The target is a GNAT family N-acetyltransferase from Undibacterium.

Target sequence: MLPVLIQAESPDHPDARLLLAELSARLVLLTGDSGQSSFCASDVQQDGACFVVARNPQGVPLACAAIRPGGQQVAELKRMYARPGQPGVAAQVLGWLEQQALQWGYRQICLAVRHSNPRAIAFYRKHGYAAIAPFGKYTESNLSLCMGKLLLPDNGVA

Starting nanobody (VHH), numbered sequentially along the chain: QVQLQESGGGLVQAGGSLRLSCAASEHTSSINSVGWFRQAPGKEREFVAAINLAFDSTYYADSVKGRFTISRDNAKRTQYLQMSSLKPEDTAVYYCAASRLIIPSRDPDSWDYWGQGTQVTVSS

Backbone model:
């Protein structure tokens, strides 16, 4: 497991802008839509929201993601991205945000991924996400698969 | 253990209406959504409708939107599926179900509790 430091910060930080630009370019290539219109810096300027960047010990940015309120007790995951060649970093960012969401009282995380992005779908399935009903703006289109995960504290095995 | 019991199934002519009911034997704080699935002979069990217990948000399969309405009476621990403009293609065993998810899954494997099913038959 690669050692990384994960910290909440502004999506306007230069490292964050770089990672977000890379994600947008990758999504255009994969799906035809950058996804950038569904997220802005003000989304994480509220209680129960944050944007994080993962860096290696040398301070190089490797990955980012955000959560924001998606409805009472549901957090929406946005802007998940890890640079190529960084095994396990996306998983560490996801786990960090899941723990933060649990601490803030969320009971479920939801997200949407284009059906044309099977690598992302496989990643979320590996980490316990399953298909859920369309939510929010995704009720108006079938281009995306909506996925979710129940957040359970120490008794989730039961 | 939560036990779910469906009622209200039967035979109806195309264009007709039926209301299904599902009663729960007890209330548990871990259940956040209730809903309906159906299974026609030789087919996979498929999602029909669900309602979230905290927000009353409703969810429908495309094939039933505008014709079916899910609702609930929390005091009676009962959910209802009002089915209108019924078609022969709606013929199936209808199952009520309950889930711990707030935004419910359309995958039956993600649902925690199930009723025994009630037959709905729509004649042409």
């Amino acid at each position: 497991m690669l050692p990384v430091l994960i910290q909440a910060e502004s999506p306007d930080h230069p490292d964050a802008r770089l990672l977000l630009a890379e994600l947008s370019a990758r999504l255009v290539l994969l799906t035809g839509d950058s996804g950038q219109s569904s997220f802005c810096a003000s989304d994480v300027q509220q209680d129960g929201a944050c944007f994080v960047v993962a860096r290696n010990p040398q301070g190089v940015p490797l990955a980012c993601a955000a959560i924001r309120p998606g409805g009472q007790q549901v957090a929406e995951l946005k802007r998940m991205y890890a640079r190529p060649g960084q095994p396990g970093v996306a998983a560490q960012v996801l786990g960090w945000l899941e723990q933060q969401a649990l601490q803030w009282g969320y009971r479920q995380i939801c997200l949407a991924v284009r059906h044309s992005n099977p690598r992302a779908i496989a990643f979320y399935r590996k980490h316990g996400y399953a298909a859920i009903a369309p939510f929010g703006k995704y009720t108006e289109s079938n281009l995306s698969l909506c996925m979710g995960k129940l957040l359970l504290p120490d008794n989730g095995v039961a | 253990q939560v036990q779910l019991q469906e009622s209200g199934g039967g035979l109806v002519q195309a264009g007709g209406s039926l209301r299904l009911s599902c009663a729960a034997s007890e209330h548990t704080s871990s259940i956040n959504s209730v809903g309906w699935f159906r299974q026609a002979p030789g087919k996979e069990r498929e999602f029909v409708a669900a309602i979230n217990l905290a927000f009353d948000s409703t969810y429908y399969a495309d094939s039933v939107k505008g014709r079916f309405t899910i609702s609930r009476d929390n005091a009676k621990r009962t959910q209802y599926l009002q089915m209108s403009s019924l078609k022969p293609e709606d013929t199936a065993v209808y199952y009520c179900a309950a889930s711990r998810l707030i935004i419910p899954s359309r995958d039956p494997d993600s649902w925690d509790y199930w009723g025994q099913g009630t037959q709905v038959t729509v004649s042409s």

All structures and outcomes described here were computed, and none was confirmed by experiment.

## Round 1: S110F

The swap S110F, in the binder's CDR3, was predicted to impair binding. The serine had only grazed the target's A130, and with phenylalanine the complex could not be placed reliably. A bulky ring may fit poorly at this margin.

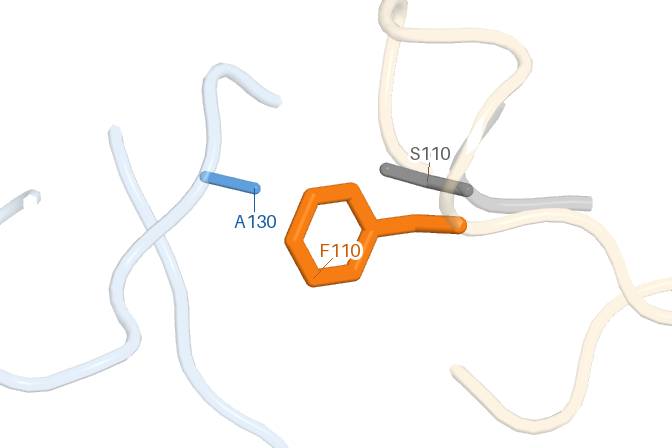
S110F beside the target's A130, with the old side chain in gray, the new one in orange and target residues in blue. Dashes in these pictures mark polar contacts in a single prediction; the text follows the consensus of the predictions, so the two can differ.

## Round 2: S110R

S110R came out far behind in the prediction. Again no dependable pose emerged. Arginine and phenylalanine differ in chemistry but are both much larger than serine, suggesting that size was the difficulty.

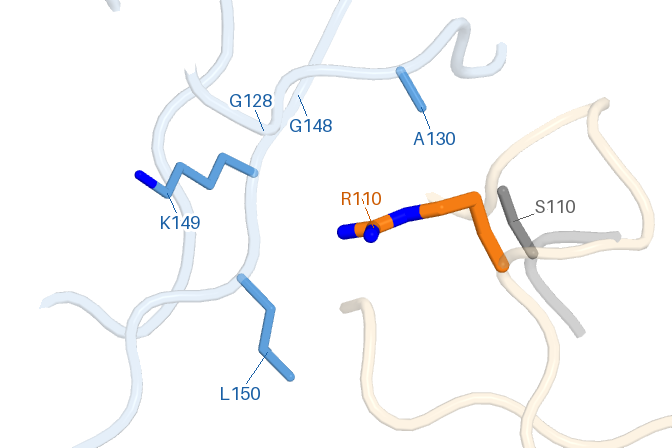
S110R with the target's G128, A130, G148, K149 and L150.

## Round 3: I103L

I103L, also in CDR3, was predicted to be very harmful. The isoleucine had nestled among the target's V74, C110, I132, A133 and F135, with its backbone hydrogen-bonded to Q108. Leucine left the binding arrangement uncertain. It is just as hydrophobic but branches farther from the backbone, so this patch probably demands a particular shape.

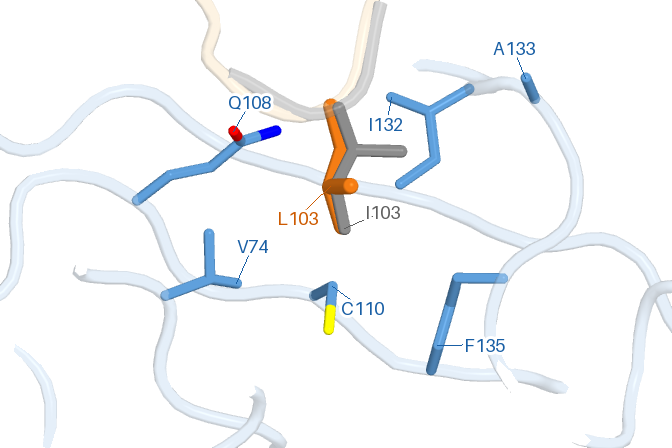
I103L among the target's V74, Q108, C110, I132, A133 and F135.

## Round 4: R106A

Shortening a CDR3 side chain with R106A was predicted to be harmless, with no clear gain. Arginine had rested against the target's A133 and P134, whereas alanine only brushed A131, and the binder's S105 gained contact with the target's I132. The long, charged side chain seemed dispensable. The starting nanobody remained the best design so far.

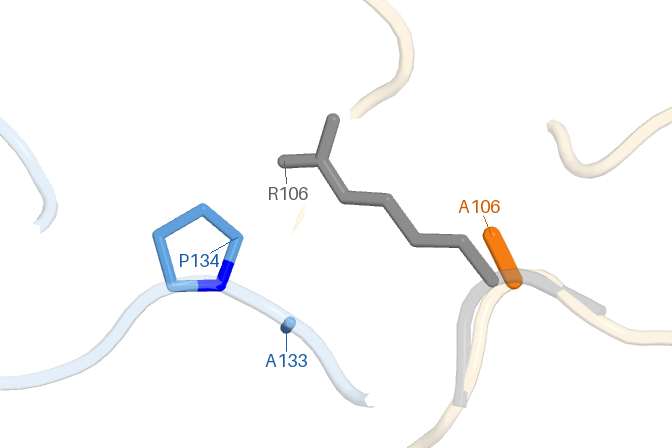
R106A near the target's A133 and P134.

## Round 5: L101I

The CDR3 swap L101I was predicted to impair binding severely. Leucine had lain against the target's strand residues Q108 and L150, and the isoleucine variant had no trustworthy pose. Branching next to the backbone may have suited this position poorly.

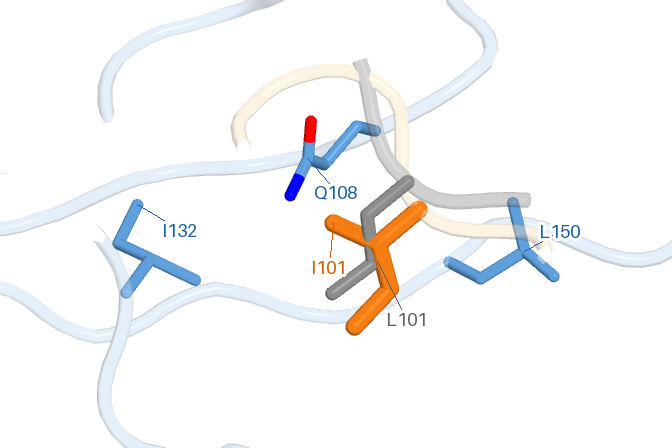
L101I with the target's Q108, I132 and L150.

## Round 6: L101W

L101W came out ahead in the prediction and became the best design so far. Tryptophan kept leucine's contacts with the target's Q108 and L150 and extended to I132, G148 and K149. Its broad ring probably covered this surface more fully.

Nearby, the binder's P104 met the target's A133, while the binder's R106 gained contact with the target's I132 and a backbone-to-backbone hydrogen bond with A131.

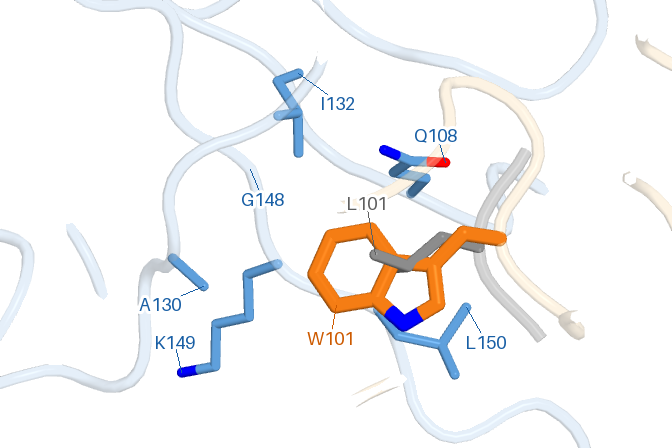
L101W against the target's Q108, A130, I132, G148, K149 and L150.

## Round 7: I103E

With I103E, the design fell far behind in the prediction. No reliable pose was found. Glutamate would bring a charge into the largely nonpolar patch around the target's V74, I132 and F135, where shedding its water is likely to be costly.

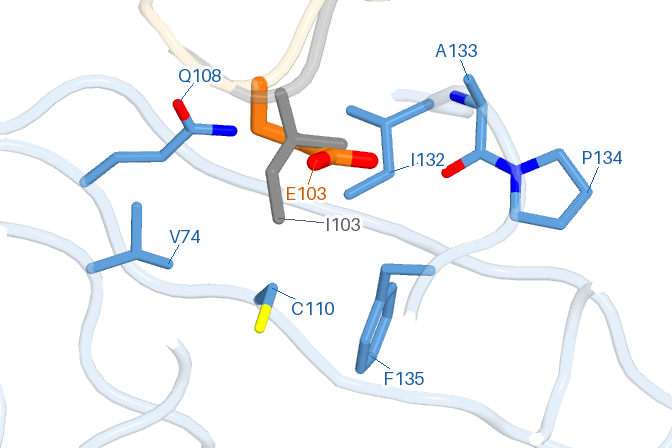
I103E laid onto the earlier design's pose, among the target's V74, Q108, C110, I132, A133, P134 and F135.

## Round 8: R106L

R106L was predicted to improve binding greatly and joined W101 in the best design so far. Leucine retained the backbone hydrogen bond to the target's A131 and the contacts with I132 and A133, giving up P134 but settling against A131 itself. A medium-sized hydrophobic side chain plausibly suited this nonpolar loop better than charged arginine, while offering more surface than alanine.

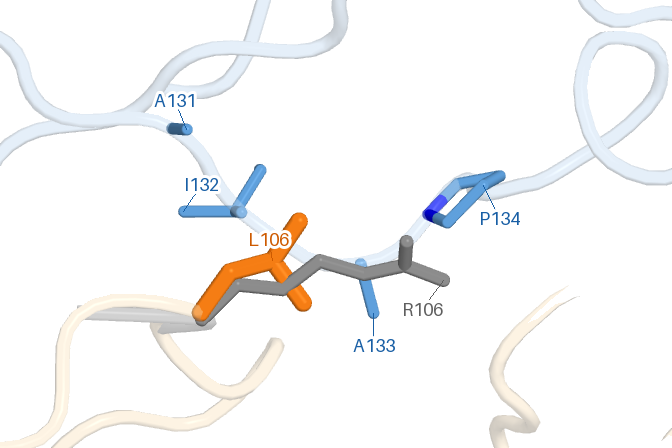
R106L along the target's A131, I132, A133 and P134.

## Round 9: L106Y

L106Y was predicted to be harmful, so leucine stayed. Tyrosine preserved the backbone bond and still touched the target's I132 and A133, but lost the close fit against A131. A hydrogen bond from the binder's K65 to the backbone of the target's T139 also disappeared. The flat ring may have matched the loop less well than leucine's branched tip.

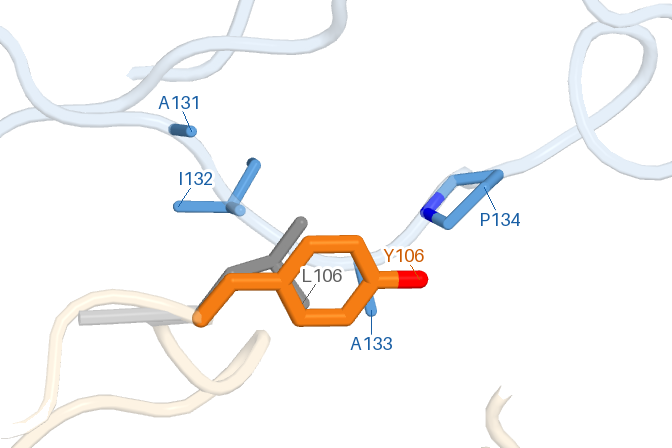
L106Y beside the target's A131, I132, A133 and P134.

## Round 10: F55P

In CDR2, F55P was predicted to be neutral and was not kept. Proline touched the target's Q72, as phenylalanine had, which suggested that this loop contact did not require an aromatic ring.

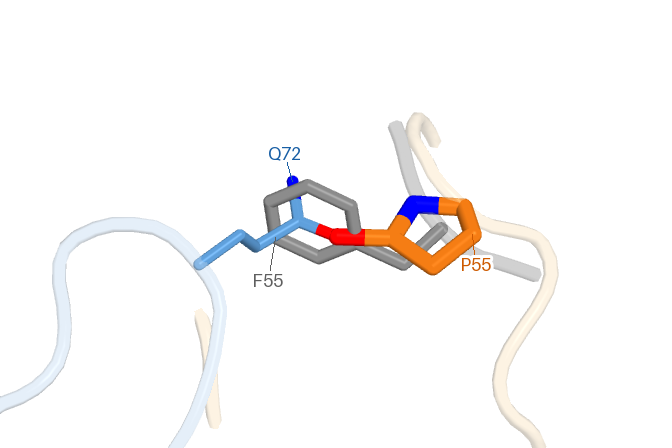
F55P next to the target's Q72.

## Round 11: S105I

The CDR3 swap S105I came out about level in the prediction, and serine was retained. Isoleucine gave up serine's hydrogen bond to the backbone of the target's A131 and leaned on A130 instead. The binder's P104 also lost its nonpolar contact with the target's A133. The new hydrophobic contact may have roughly offset these losses.

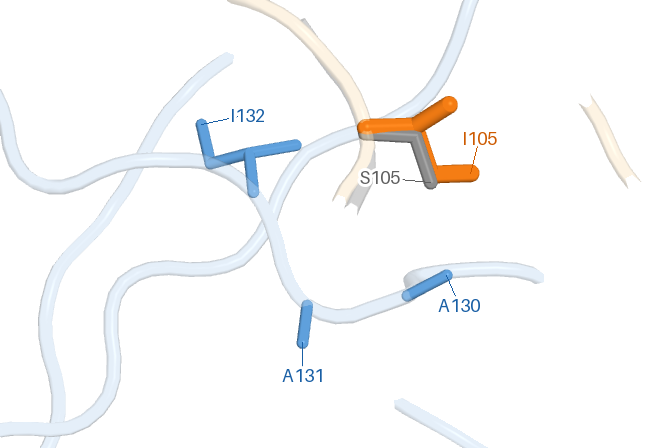
S105I with the target's A130, A131 and I132.

## Round 12: W101Y

W101Y was predicted to be harmless but no improvement, so tryptophan remained. Tyrosine held on to the target's I132 and L150 while losing Q108, G148 and K149, and the bond between the binder's K65 and the target's T139 was lost. An aromatic ring spanning I132 and L150 therefore appeared to be enough.

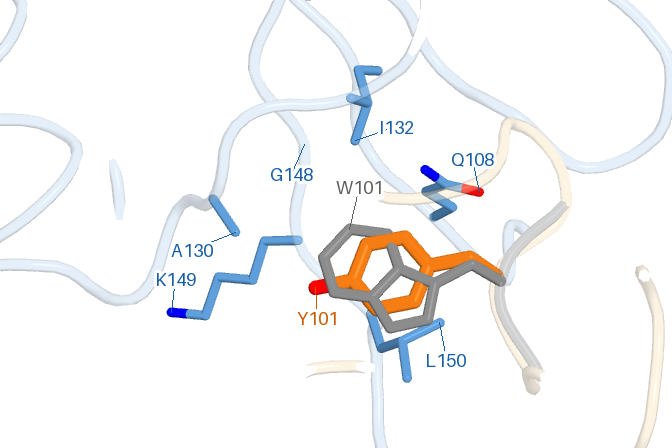
W101Y with the target's Q108, A130, I132, G148, K149 and L150.

## Round 13: L106K

L106K came out behind the best design so far in the prediction. Lysine kept the backbone bond and the contacts with the target's I132 and A133, but no longer sat against A131. Arginine and tyrosine had also lacked that snug contact, making it a likely source of leucine's advantage.

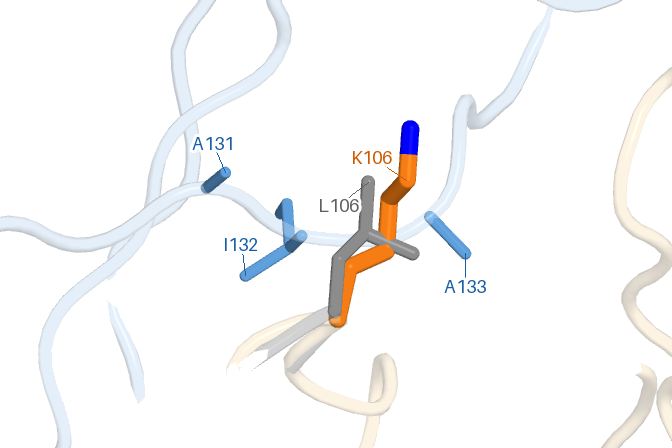
L106K beside the target's A131, I132 and A133.

## Round 14: P104A

P104A, in CDR3, was predicted to be very helpful and was carried forward with W101 and L106. Alanine kept the backbone-to-backbone hydrogen bond with the target's A133 but lost proline's nonpolar contact there. The binder's L106 also lost touch with that residue, and the binder's K65 lost its bond to the target's T139.

The gains lay in CDR2, where A54 reached the target's Q72 and F55 added the target's G71 and V74. Removing proline's rigid ring may have let the binder seat itself more closely on that side.

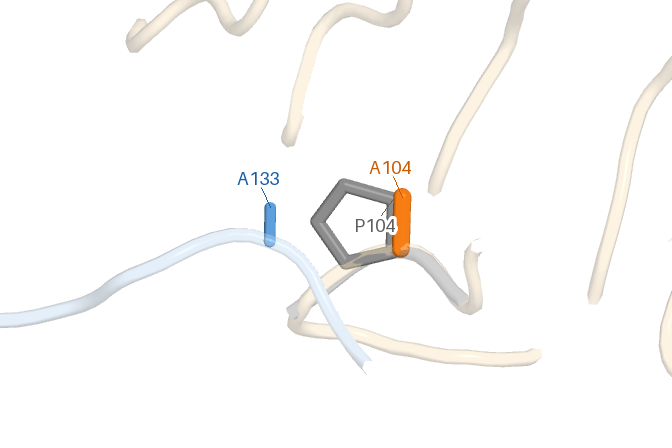
P104A next to the target's A133.

## Round 15: I102N

A large loss of binding was predicted for the CDR3 swap I102N, and it was dropped. Isoleucine had lain against the target's Q73 and V74. Asparagine kept V74 and the backbone bond to Q108, and formed a hydrogen bond to the backbone of Q72, but lost Q73.

The binder's F55 also parted from the target's Q72, although the binder's W101 regained the target's Q108. The added polar bond apparently could not replace the hydrophobic fit.

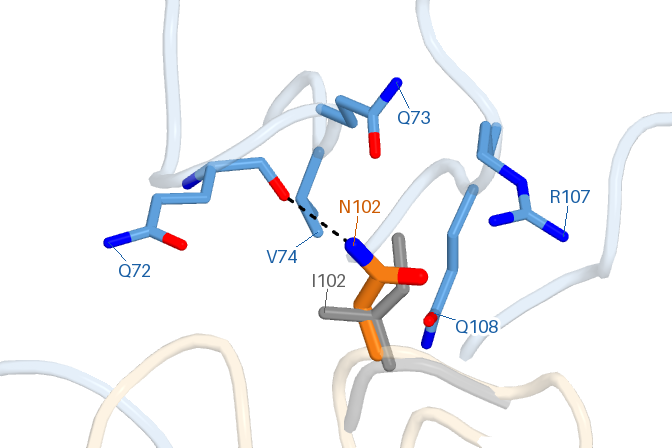
I102N among the target's Q72, Q73, V74, R107 and Q108.

## Round 16: S105M

S105M was predicted to impair binding strongly and was not kept. Methionine exchanged serine's bond to the target's A131 for contacts with A130 and I132, while the binder's W101 lost the target's I132 and gained Q108. Isoleucine had given up the same bond at little cost, albeit before P104A, so the likelier problem was the longer methionine competing with W101 for the target's I132.

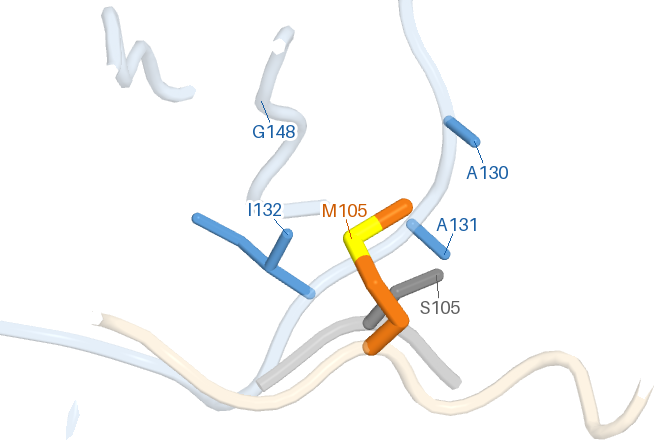
S105M with the target's A130, A131, I132 and G148.

## The final design

The best design overall carried L101W+P104A+R106L and came out far ahead of the starting nanobody in the prediction, with a confidently modelled interface.

Final sequence: QVQLQESGGGLVQAGGSLRLSCAASEHTSSINSVGWFRQAPGKEREFVAAINLAFDSTYYADSVKGRFTISRDNAKRTQYLQMSSLKPEDTAVYYCAASRWIIASLDPDSWDYWGQGTQVTVSS

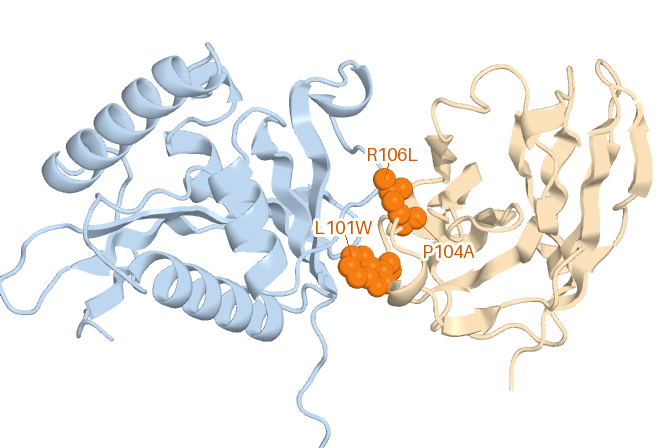
The final complex, with the target in pale blue, the binder in pale orange and the side chains that differ from the start as orange spheres.

## What this target wants from a binder

The predictions favored an interface carried by binder positions 101 to 106 of CDR3, combining closely fitted hydrophobic side chains with hydrogen bonds to the target's Q108, A131 and A133. Position 101 did best with tryptophan or tyrosine across the target's I132 and L150. Isoleucine was preferred at 102, against the target's Q73 and V74, and at 103, in the patch formed by the target's V74, C110, I132, A133 and F135.

Alanine was favored over proline at binder position 104, and leucine fitted 106 best, against the target's A131 and I132. Position 105 accepted serine or isoleucine. CDR2 added contacts around the target's Q72, and its position 55 tolerated proline, though this was tried only before P104A.

The predictions argued against isoleucine at binder position 101, asparagine at 102, glutamate or even leucine at 103, methionine at 105, tyrosine or a long basic side chain at 106, and bulky replacements for serine at 110.